The target is a thioredoxin-like fold domain-containing protein from the Bacteroidota/Chlorobiota group, possibly one domain of the full protein. A nanobody is modeled against a site made of helical segments and neighboring loops.

Target sequence: MSSARYIDVYTAGCPLCEDAVATVRRLAAPGQTVTVHDLRDAELADRIASLGIRSVPAVAVDGRLAGCCVDRGVDERALRAAGVGA

Starting nanobody: QVQLVESGGGLVQAGGSLRLSCAASGYTSSIIAIGWFRQAPGKEREGVAAMNWDTESTLYADSVKGRFTISRDKGKNTVYLQMDSLKPEDTATYYCAALAFGSNGRADIHWGQGTQVTVSS

Here is the predicted structure of the unmutated complex.
């Protein structure tokens, strides 16, 4: 099973969004590229549609949304299961 | 909550123009960014134009740059998409969407119902 290479965090500057960015950066392995996308920057509109993002924070690992962030917080177990830190 | 209602769609010949409107209501002070998306039958929904609510900075999909203009009427909480030089490939359902602060420290994306634009050759 190949290791995840790209982790994308979608944010709007909300309090939980700040928590998600910090958590992903803390968990990420040295070979994993973490990119933070601020949806207040209109350049990200296509990713909202293509990934089916309904709320932020949201995290995608190699282009697939992780189940980390559907509740009131950032689920570290879900991030690890999706490949963050592996 | 934020509610969005689109209007202004219709049938137009290639080379023609339409102006879409998106009326925002409810907690509009919570809006962070607003934009237009479109979806043609059998295709994925794609971004067309977007505007940051506070700075009013804008972005356009490459396929519409120079032809479409997003603008805002601050007094009415209404956002517009002016569509000029329309092409048959612009045929789609057009959606307004807003990113807005919600409860629990999250932000949510609110979608309008959509308005149909059909461009005939």
């Amino acid at each position: 099973m190949s290791s995840a290479r790209y982790i994308d965090v979608y944010t709007a500057g909300c309090p939980l969004c700040e928590d998600a960015v910090a958590t992903v950066r803390r968990l990420a392995a040295p070979g994993q590229t973490v990119t933070v996308h601020d949806l207040r920057d209109a350049e990200l509109a296509d990713r909202i549609a293509s990934l089916g993002i309904r709320s932020v924070p949201a995290v995608a690992v190699d282009g697939r949304l992780a189940g980390c962030c559907v509740d009131r917080g950032v689920d570290e177990r879900a991030l690890r299961a999706a490949g963050v830190g592996a | 909550q934020v509610q969005l209602v689109e209007s202004g769609g219709g049938l137009v010949q290639a080379g023609g123009s339409l102006r879409l409107s998106c009326a925002a209501s409810g907690y509009t002070s919570s809006i962070i960014a607003i934009g237009w998306f479109r979806q043609a039958p059998g295709k994925e929904r794609e971004g067309v134009a977007a505007m940051n609510w506070d700075t009013e900075s804008t972005l356009y999909a490459d396929s519409v740059k120079g032809r479409f203009t997003i603008s805002r009427d601050k007094g009415k909480n209404t956002v517009y998409l002016q569509m000029d030089s329309l092409k048959p490939e612009d045929t789609a359902t057009y959606y307004c969407a807003a990113l807005a602060f919600g409860s629990n420290g999250r932000a949510d994306i609110h979608w309008g119902q959509g308005t149909q634009v059909t461009v005939s050759s």

Numbering is sequential along each chain. The site comprises target residues A12, C14–C17, L39–D46, I48–S50, I53–P57 and C69–D71. All structures here are computed, so every effect on binding is a prediction rather than a measurement. Each candidate is built on and compared with the template, the best design so far. Changes always refer to the nanobody.

S57T + D108Y is predicted to be beneficial. In CDR3, D108 only grazes target R54 and S55, whereas tyrosine rests against S55, plausibly adding buried surface. In CDR2, S57 has no steady contact and threonine just reaches target A42. Nanobody R106 loses its packing against target P57. Neither change can be credited alone, and both enter the template.

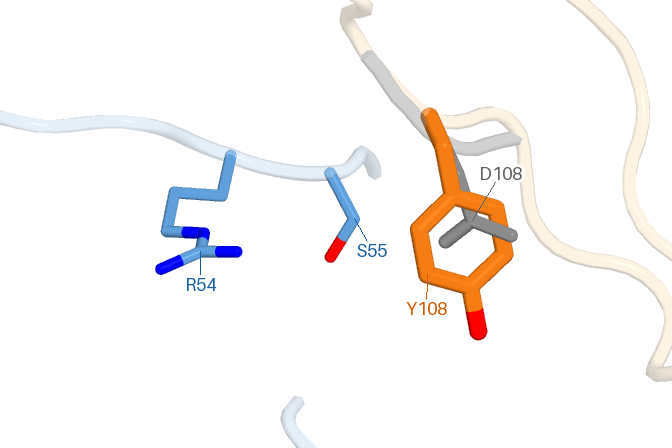
D108Y beside target R54 and S55, with the old side chain gray, the new one orange and target residues blue. The close-ups each come from a single predicted structure, whose polar contacts are dashed; only those that persist from model to model count as bonds in the text.

R106Y + A107I, both in CDR3, ranks far worse. Template R106 lies against target L16 and V70 and hydrogen-bonds to S55 and the backbone of P57 and C69, while nanobody A107 pairs its backbone with target V56. The candidate cannot be placed reliably. Tyrosine probably cannot reproduce arginine's spread of hydrogen bonds.

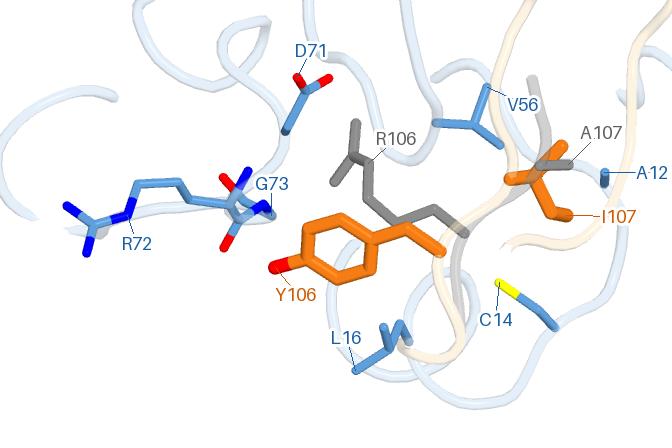
R106Y + A107I with target A12, C14, L16, V56 and D71.

A107Y + Y108D is predicted to destabilize the complex strongly. No trustworthy pose emerges. A large ring may disturb the backbone pairing of position 107 with target V56, and aspartate removes the ring resting on target S55.

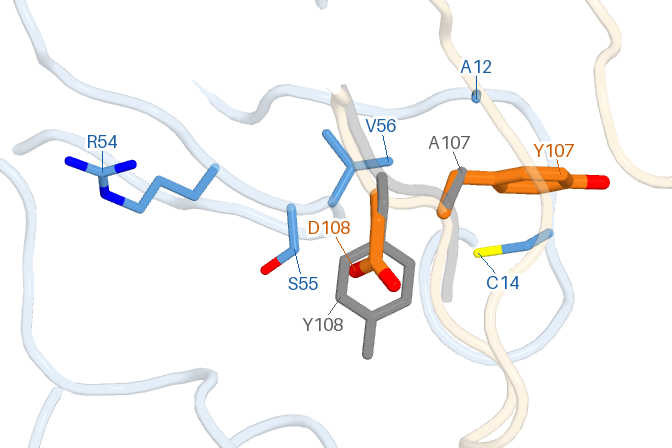
A107Y + Y108D near target A12, C14 and R54–V56.

R106L + I109V is expected to be a much weaker binder. Its placement is uncertain. Leucine cannot make the side-chain hydrogen bonds of R106. Template I109, also in CDR3, nestles against target I48, I53 and R54 and pairs with the R54 backbone; the shorter valine may fill this patch less well.

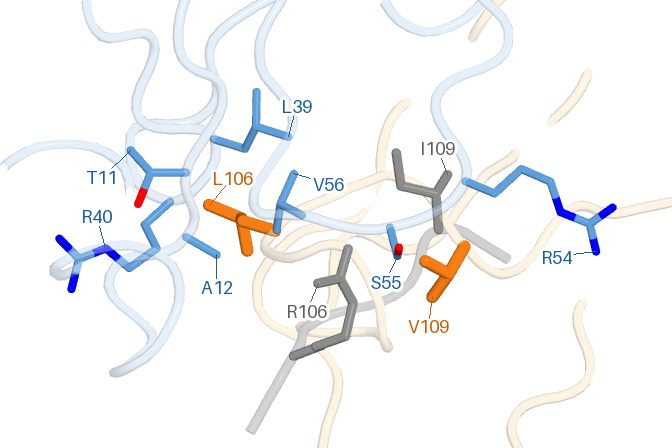
R106L + I109V laid onto the template's pose, with target A12, L39 and R54–V56.

A107V + Y108R is predicted to be highly deleterious. The model finds no convincing arrangement. Valine adds a branch where the backbone meets target V56, and arginine replaces the ring on target S55 with a positive charge near target R54. Either could be responsible.

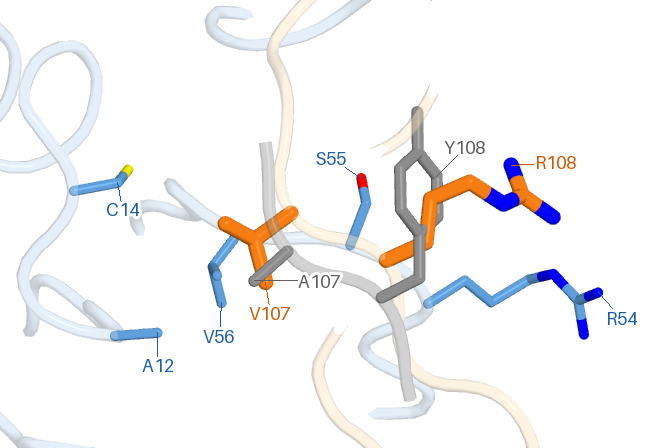
A107V + Y108R near target A12, C14 and R54–V56.

F101L + G105P ranks far below the template. Both CDR3 positions make only glancing contacts in the template, F101 with target A12 and C14, and G105 with target C14–L16. These do little to explain why the pose becomes uncertain, though proline lacks a backbone NH and may distort the loop.

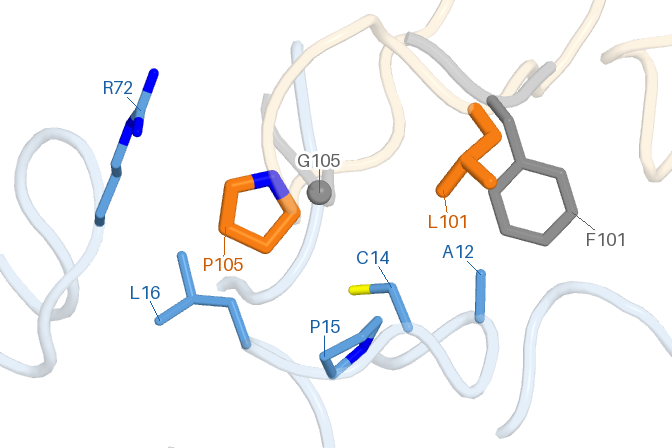
F101L + G105P with target A12, C14, P15 and L16.

I32S + L99F is expected to bind far more weakly. Template I32, in CDR1, leans on target R40, and L99, in CDR3, on target A12 and L39. The candidate has no reliable pose. Serine gives up nonpolar surface, while phenylalanine may be too bulky.

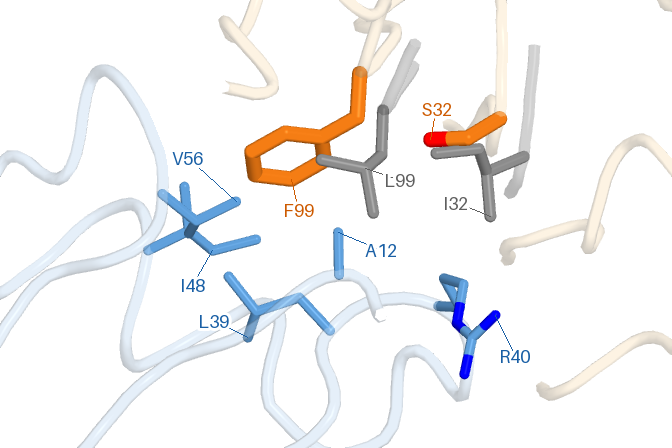
I32S + L99F with target A12, L39 and R40.

For F101I + I109N, the predicted effect is strongly deleterious. The pose is again unresolved. F101 has little contact to lose, so a plausible cause is polar asparagine facing the nonpolar target I48 and I53.

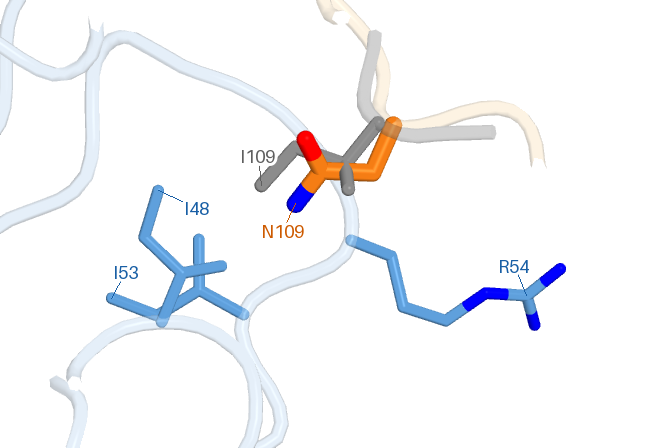
I109N beside target I48, I53 and R54.

L59G + I109P is predicted to destabilize the complex greatly. It yields no dependable model. Glycine removes the CDR2 side chain covering target A42–L44, and proline cannot donate a backbone hydrogen bond, which may break the pairing with target R54.

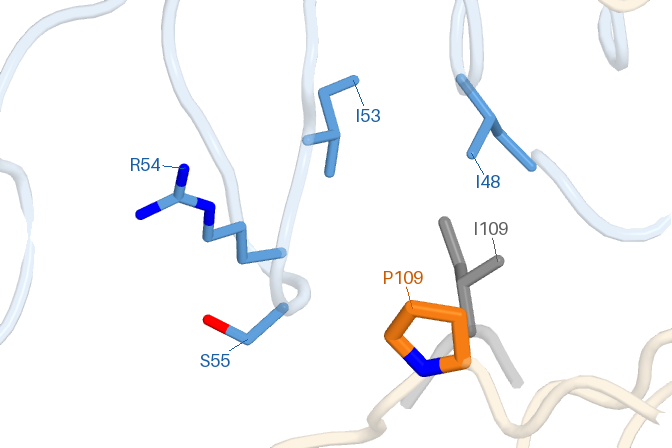
I109P beside target I48 and I53–S55.

E56G + S103E is predicted to be neutral. Neither position, in CDR2 and CDR3 respectively, touches the target steadily before or after, which fits the result. The template is kept.

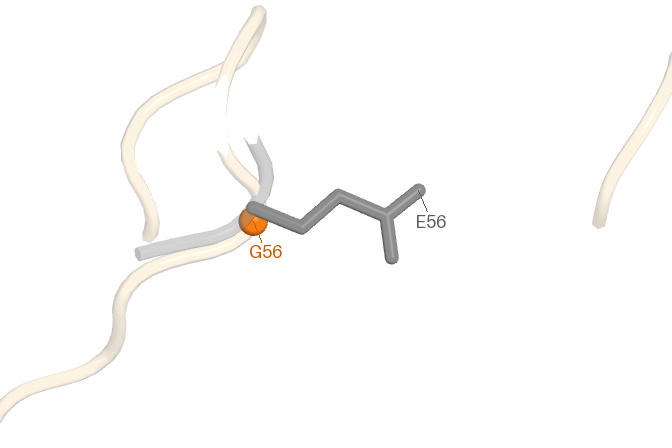
E56G, with no target residue close enough to draw.

L59I + F101Y ranks about level with the template. Isoleucine keeps contact with target A42 and E43 but not L44. Tyrosine, like phenylalanine, skims target A12 and C14, and also brushes R40. Both changes are conservative, and neither is adopted.

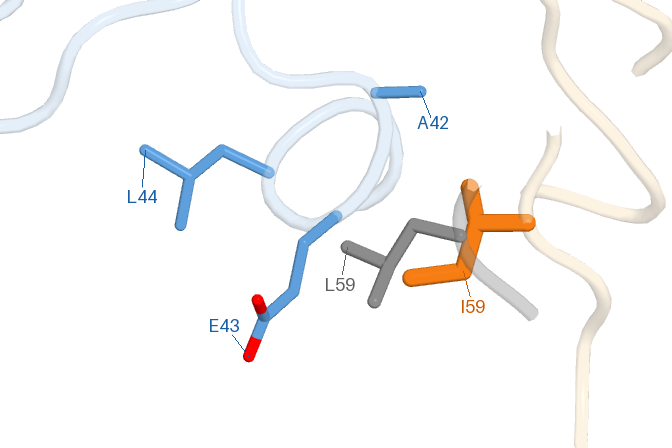
L59I beside target A42, E43 and L44.

N52L + F101Y ranks much worse. In CDR2, N52 hydrogen-bonds to the target R40 backbone, whereas leucine can only lie against that residue. Y101 settles on target C14 and nanobody R106 gains packing on target C69, but nanobody A50 loses target A42. Since F101Y is tolerated alongside L59I, the lost hydrogen bond is the likelier cause.

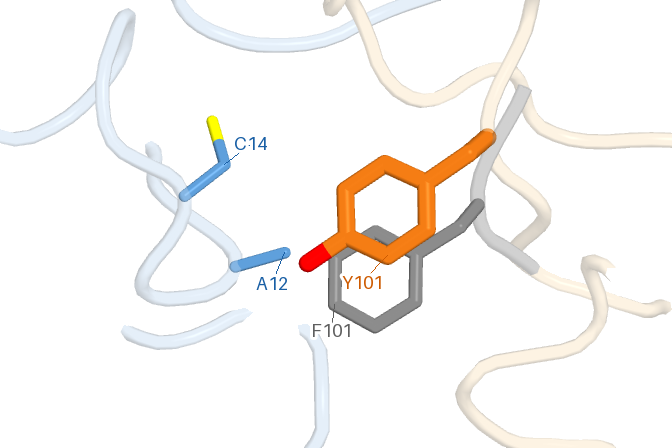
F101Y beside target A12 and C14.

A33R + S103Y is predicted to stabilize the complex. In CDR1, A33 hardly reaches target L39, while the long arginine hydrogen-bonds to the backbone of target L39, D41 and E43. Position 103 stays out of steady contact, and nanobody A50 loses target A42. Arginine's donors suit this loop's carbonyls and probably explain the gain, although the change is not tested alone. Both changes join the template.

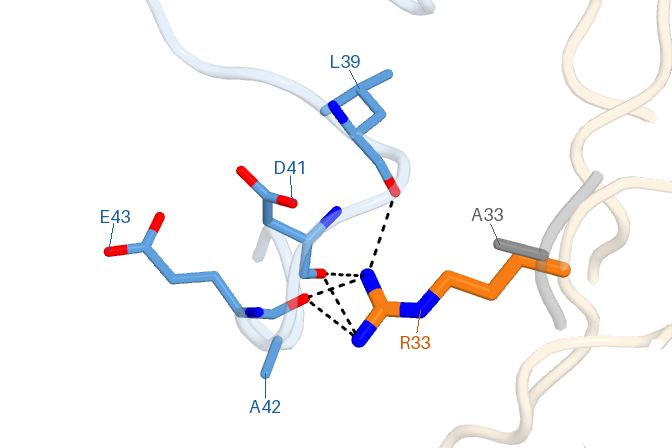
A33R with target L39 and D41–E43.

F101Y + A107I is predicted to be strongly deleterious. Either ring at 101 sits on target C14. I107 keeps the backbone bond to target V56 and adds packing on A12, C14 and V56, while nanobody R33 and R106 gain bonds to the backbone of target R40 and D71, respectively. However, nanobody G105 loses its backbone bond to target L16, L99 loses target A12, and L59 loses target L44. The extra bulk at 107 may displace its neighbors.

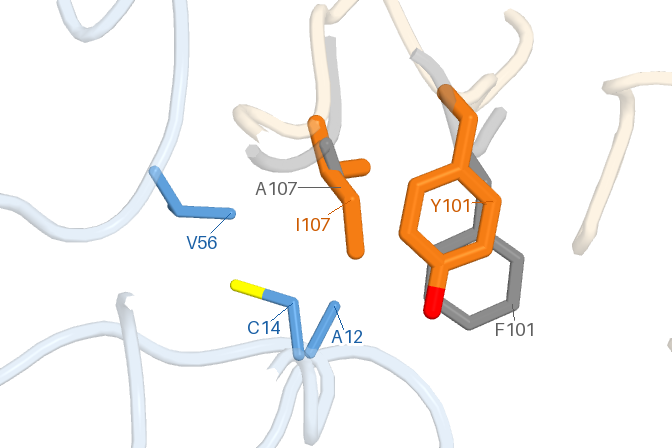
F101Y + A107I with target A12, C14 and V56.

D54R + F101D is expected to be a stronger binder. Nanobody position 54, in CDR2, has no steady contact either way, and D101 gives up the ring's contact with target C14. Elsewhere, nanobody L99 gains packing on target R40, and R106 bonds to the target D71 backbone. The benefit may be indirect, as neither new side chain's contacts explain it. Both changes are carried into the template.

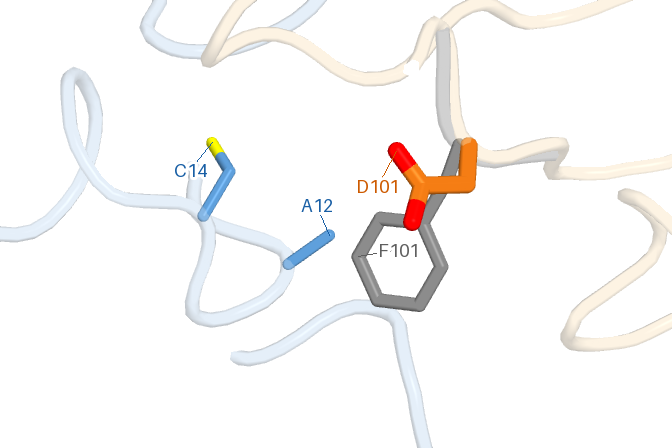
F101D near target A12 and C14.

R106W + Y108E ranks far worse. Tryptophan lies against target L16 and R72 but lacks arginine's packing on P57 and its hydrogen bonds to S55 and the C69 and D71 backbone. E108 trades packing on target S55 for a salt bridge with target R72, apparently too little to compensate.

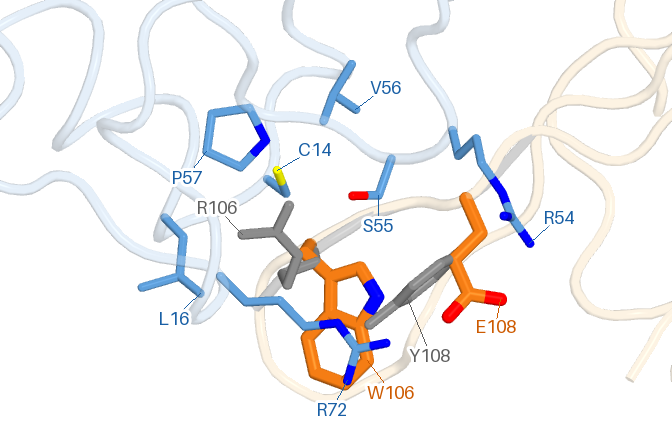
R106W + Y108E with target L16, S55, P57 and R72.

R33D + R106K is expected to be a weaker binder. D33 still touches target R40, but bonds to the A42 backbone instead of those of L39 and E43. K106 retains much of arginine's role, packing against target L16, V56 and P57 and bonding to S55 and the C69 and V70 backbone. Nanobody L59 gains target A42, while L99 loses target R40. Lysine's similar chemistry may be why this drop is smaller than for other candidates altering 106.

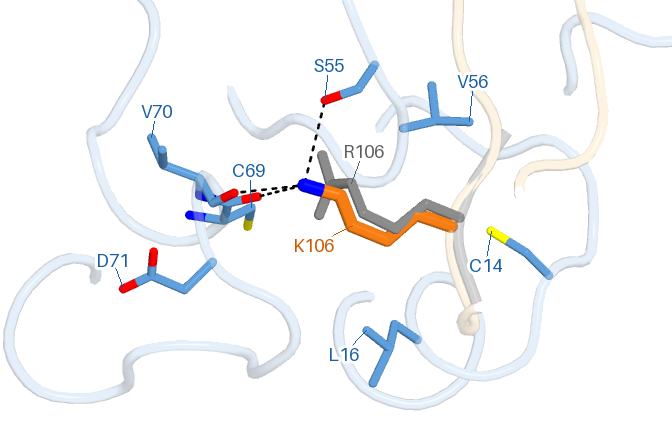
R106K with target L16, S55, V56 and C69–D71.

G105F + I109E is predicted to destabilize the complex severely. No credible pose is found. Phenylalanine may crowd the spot where glycine's backbone bonds to target L16, and glutamate would put a charge against target I48 and I53.

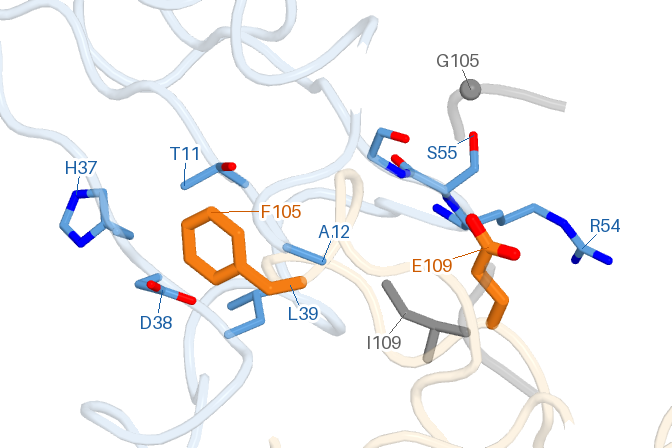
G105F + I109E laid onto the template's pose, with target A12, L39 and R54–V56.

Y103E + A107Y ranks far lower than the template. Position 103 remains without steady contact. Y107 keeps the backbone bond to target V56 and presses on A12 and C14, and nanobody R33 gains a bond to the target R40 backbone. Yet nanobody L59 loses target E43 and L44, and L99 loses target L39. Glutamate at 103 appears in an earlier neutral pair, so bulk at 107 is the more likely cause.

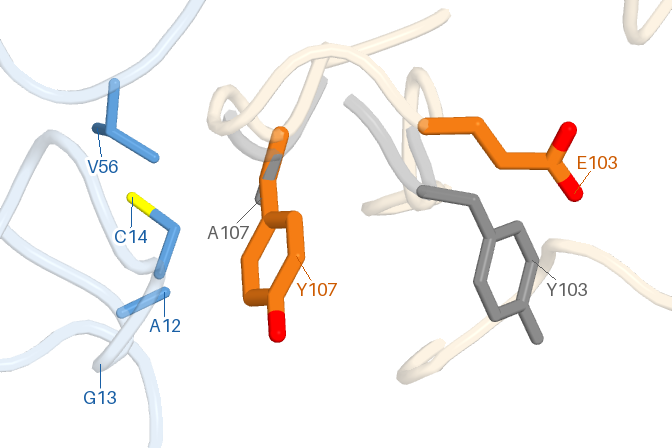
Y103E + A107Y with target A12–C14 and V56.

The best design carries A33R + D54R + S57T + F101D + S103Y + D108Y. It ranks far better than the starting nanobody, and its predicted interface is confident.

Best design: QVQLVESGGGLVQAGGSLRLSCAASGYTSSIIRIGWFRQAPGKEREGVAAMNWRTETTLYADSVKGRFTISRDKGKNTVYLQMDSLKPEDTATYYCAALADGYNGRAYIHWGQGTQVTVSS

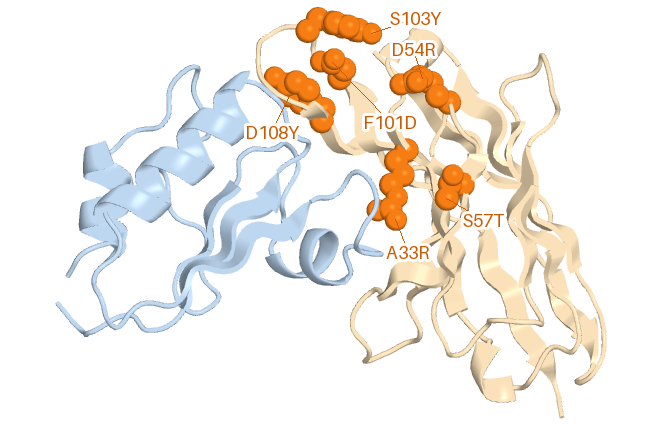
The final complex, with the target pale blue, the nanobody pale orange and side chains that differ from the start as orange spheres.

For this target, the predictions favor a CDR3 that pairs its backbone with target L16, V56 and R54 through nanobody G105, A107 and I109. Positions 105 and 107 appear best kept small. Position 106 favors arginine, which reaches target S55 and the C69 and D71 backbone, 108 suits tyrosine against target S55, and 109 suits isoleucine against target I48 and I53.

Along target L39–L44, the models favor arginine at nanobody 33, asparagine at 52, and aliphatic side chains at 32, 59 and 99. Framework R45, G47 and W111 meet the target helix at D46, I48 and A49. Nanobody positions 54, 56, 101 and 103 appear more tolerant. Because changes come in pairs, these preferences are inferences, but the predictions argue against bulk at 105 or 107, proline in the paired backbone, polar residues at 109, and trading the hydrogen bonds at 52 or 106 for nonpolar contact.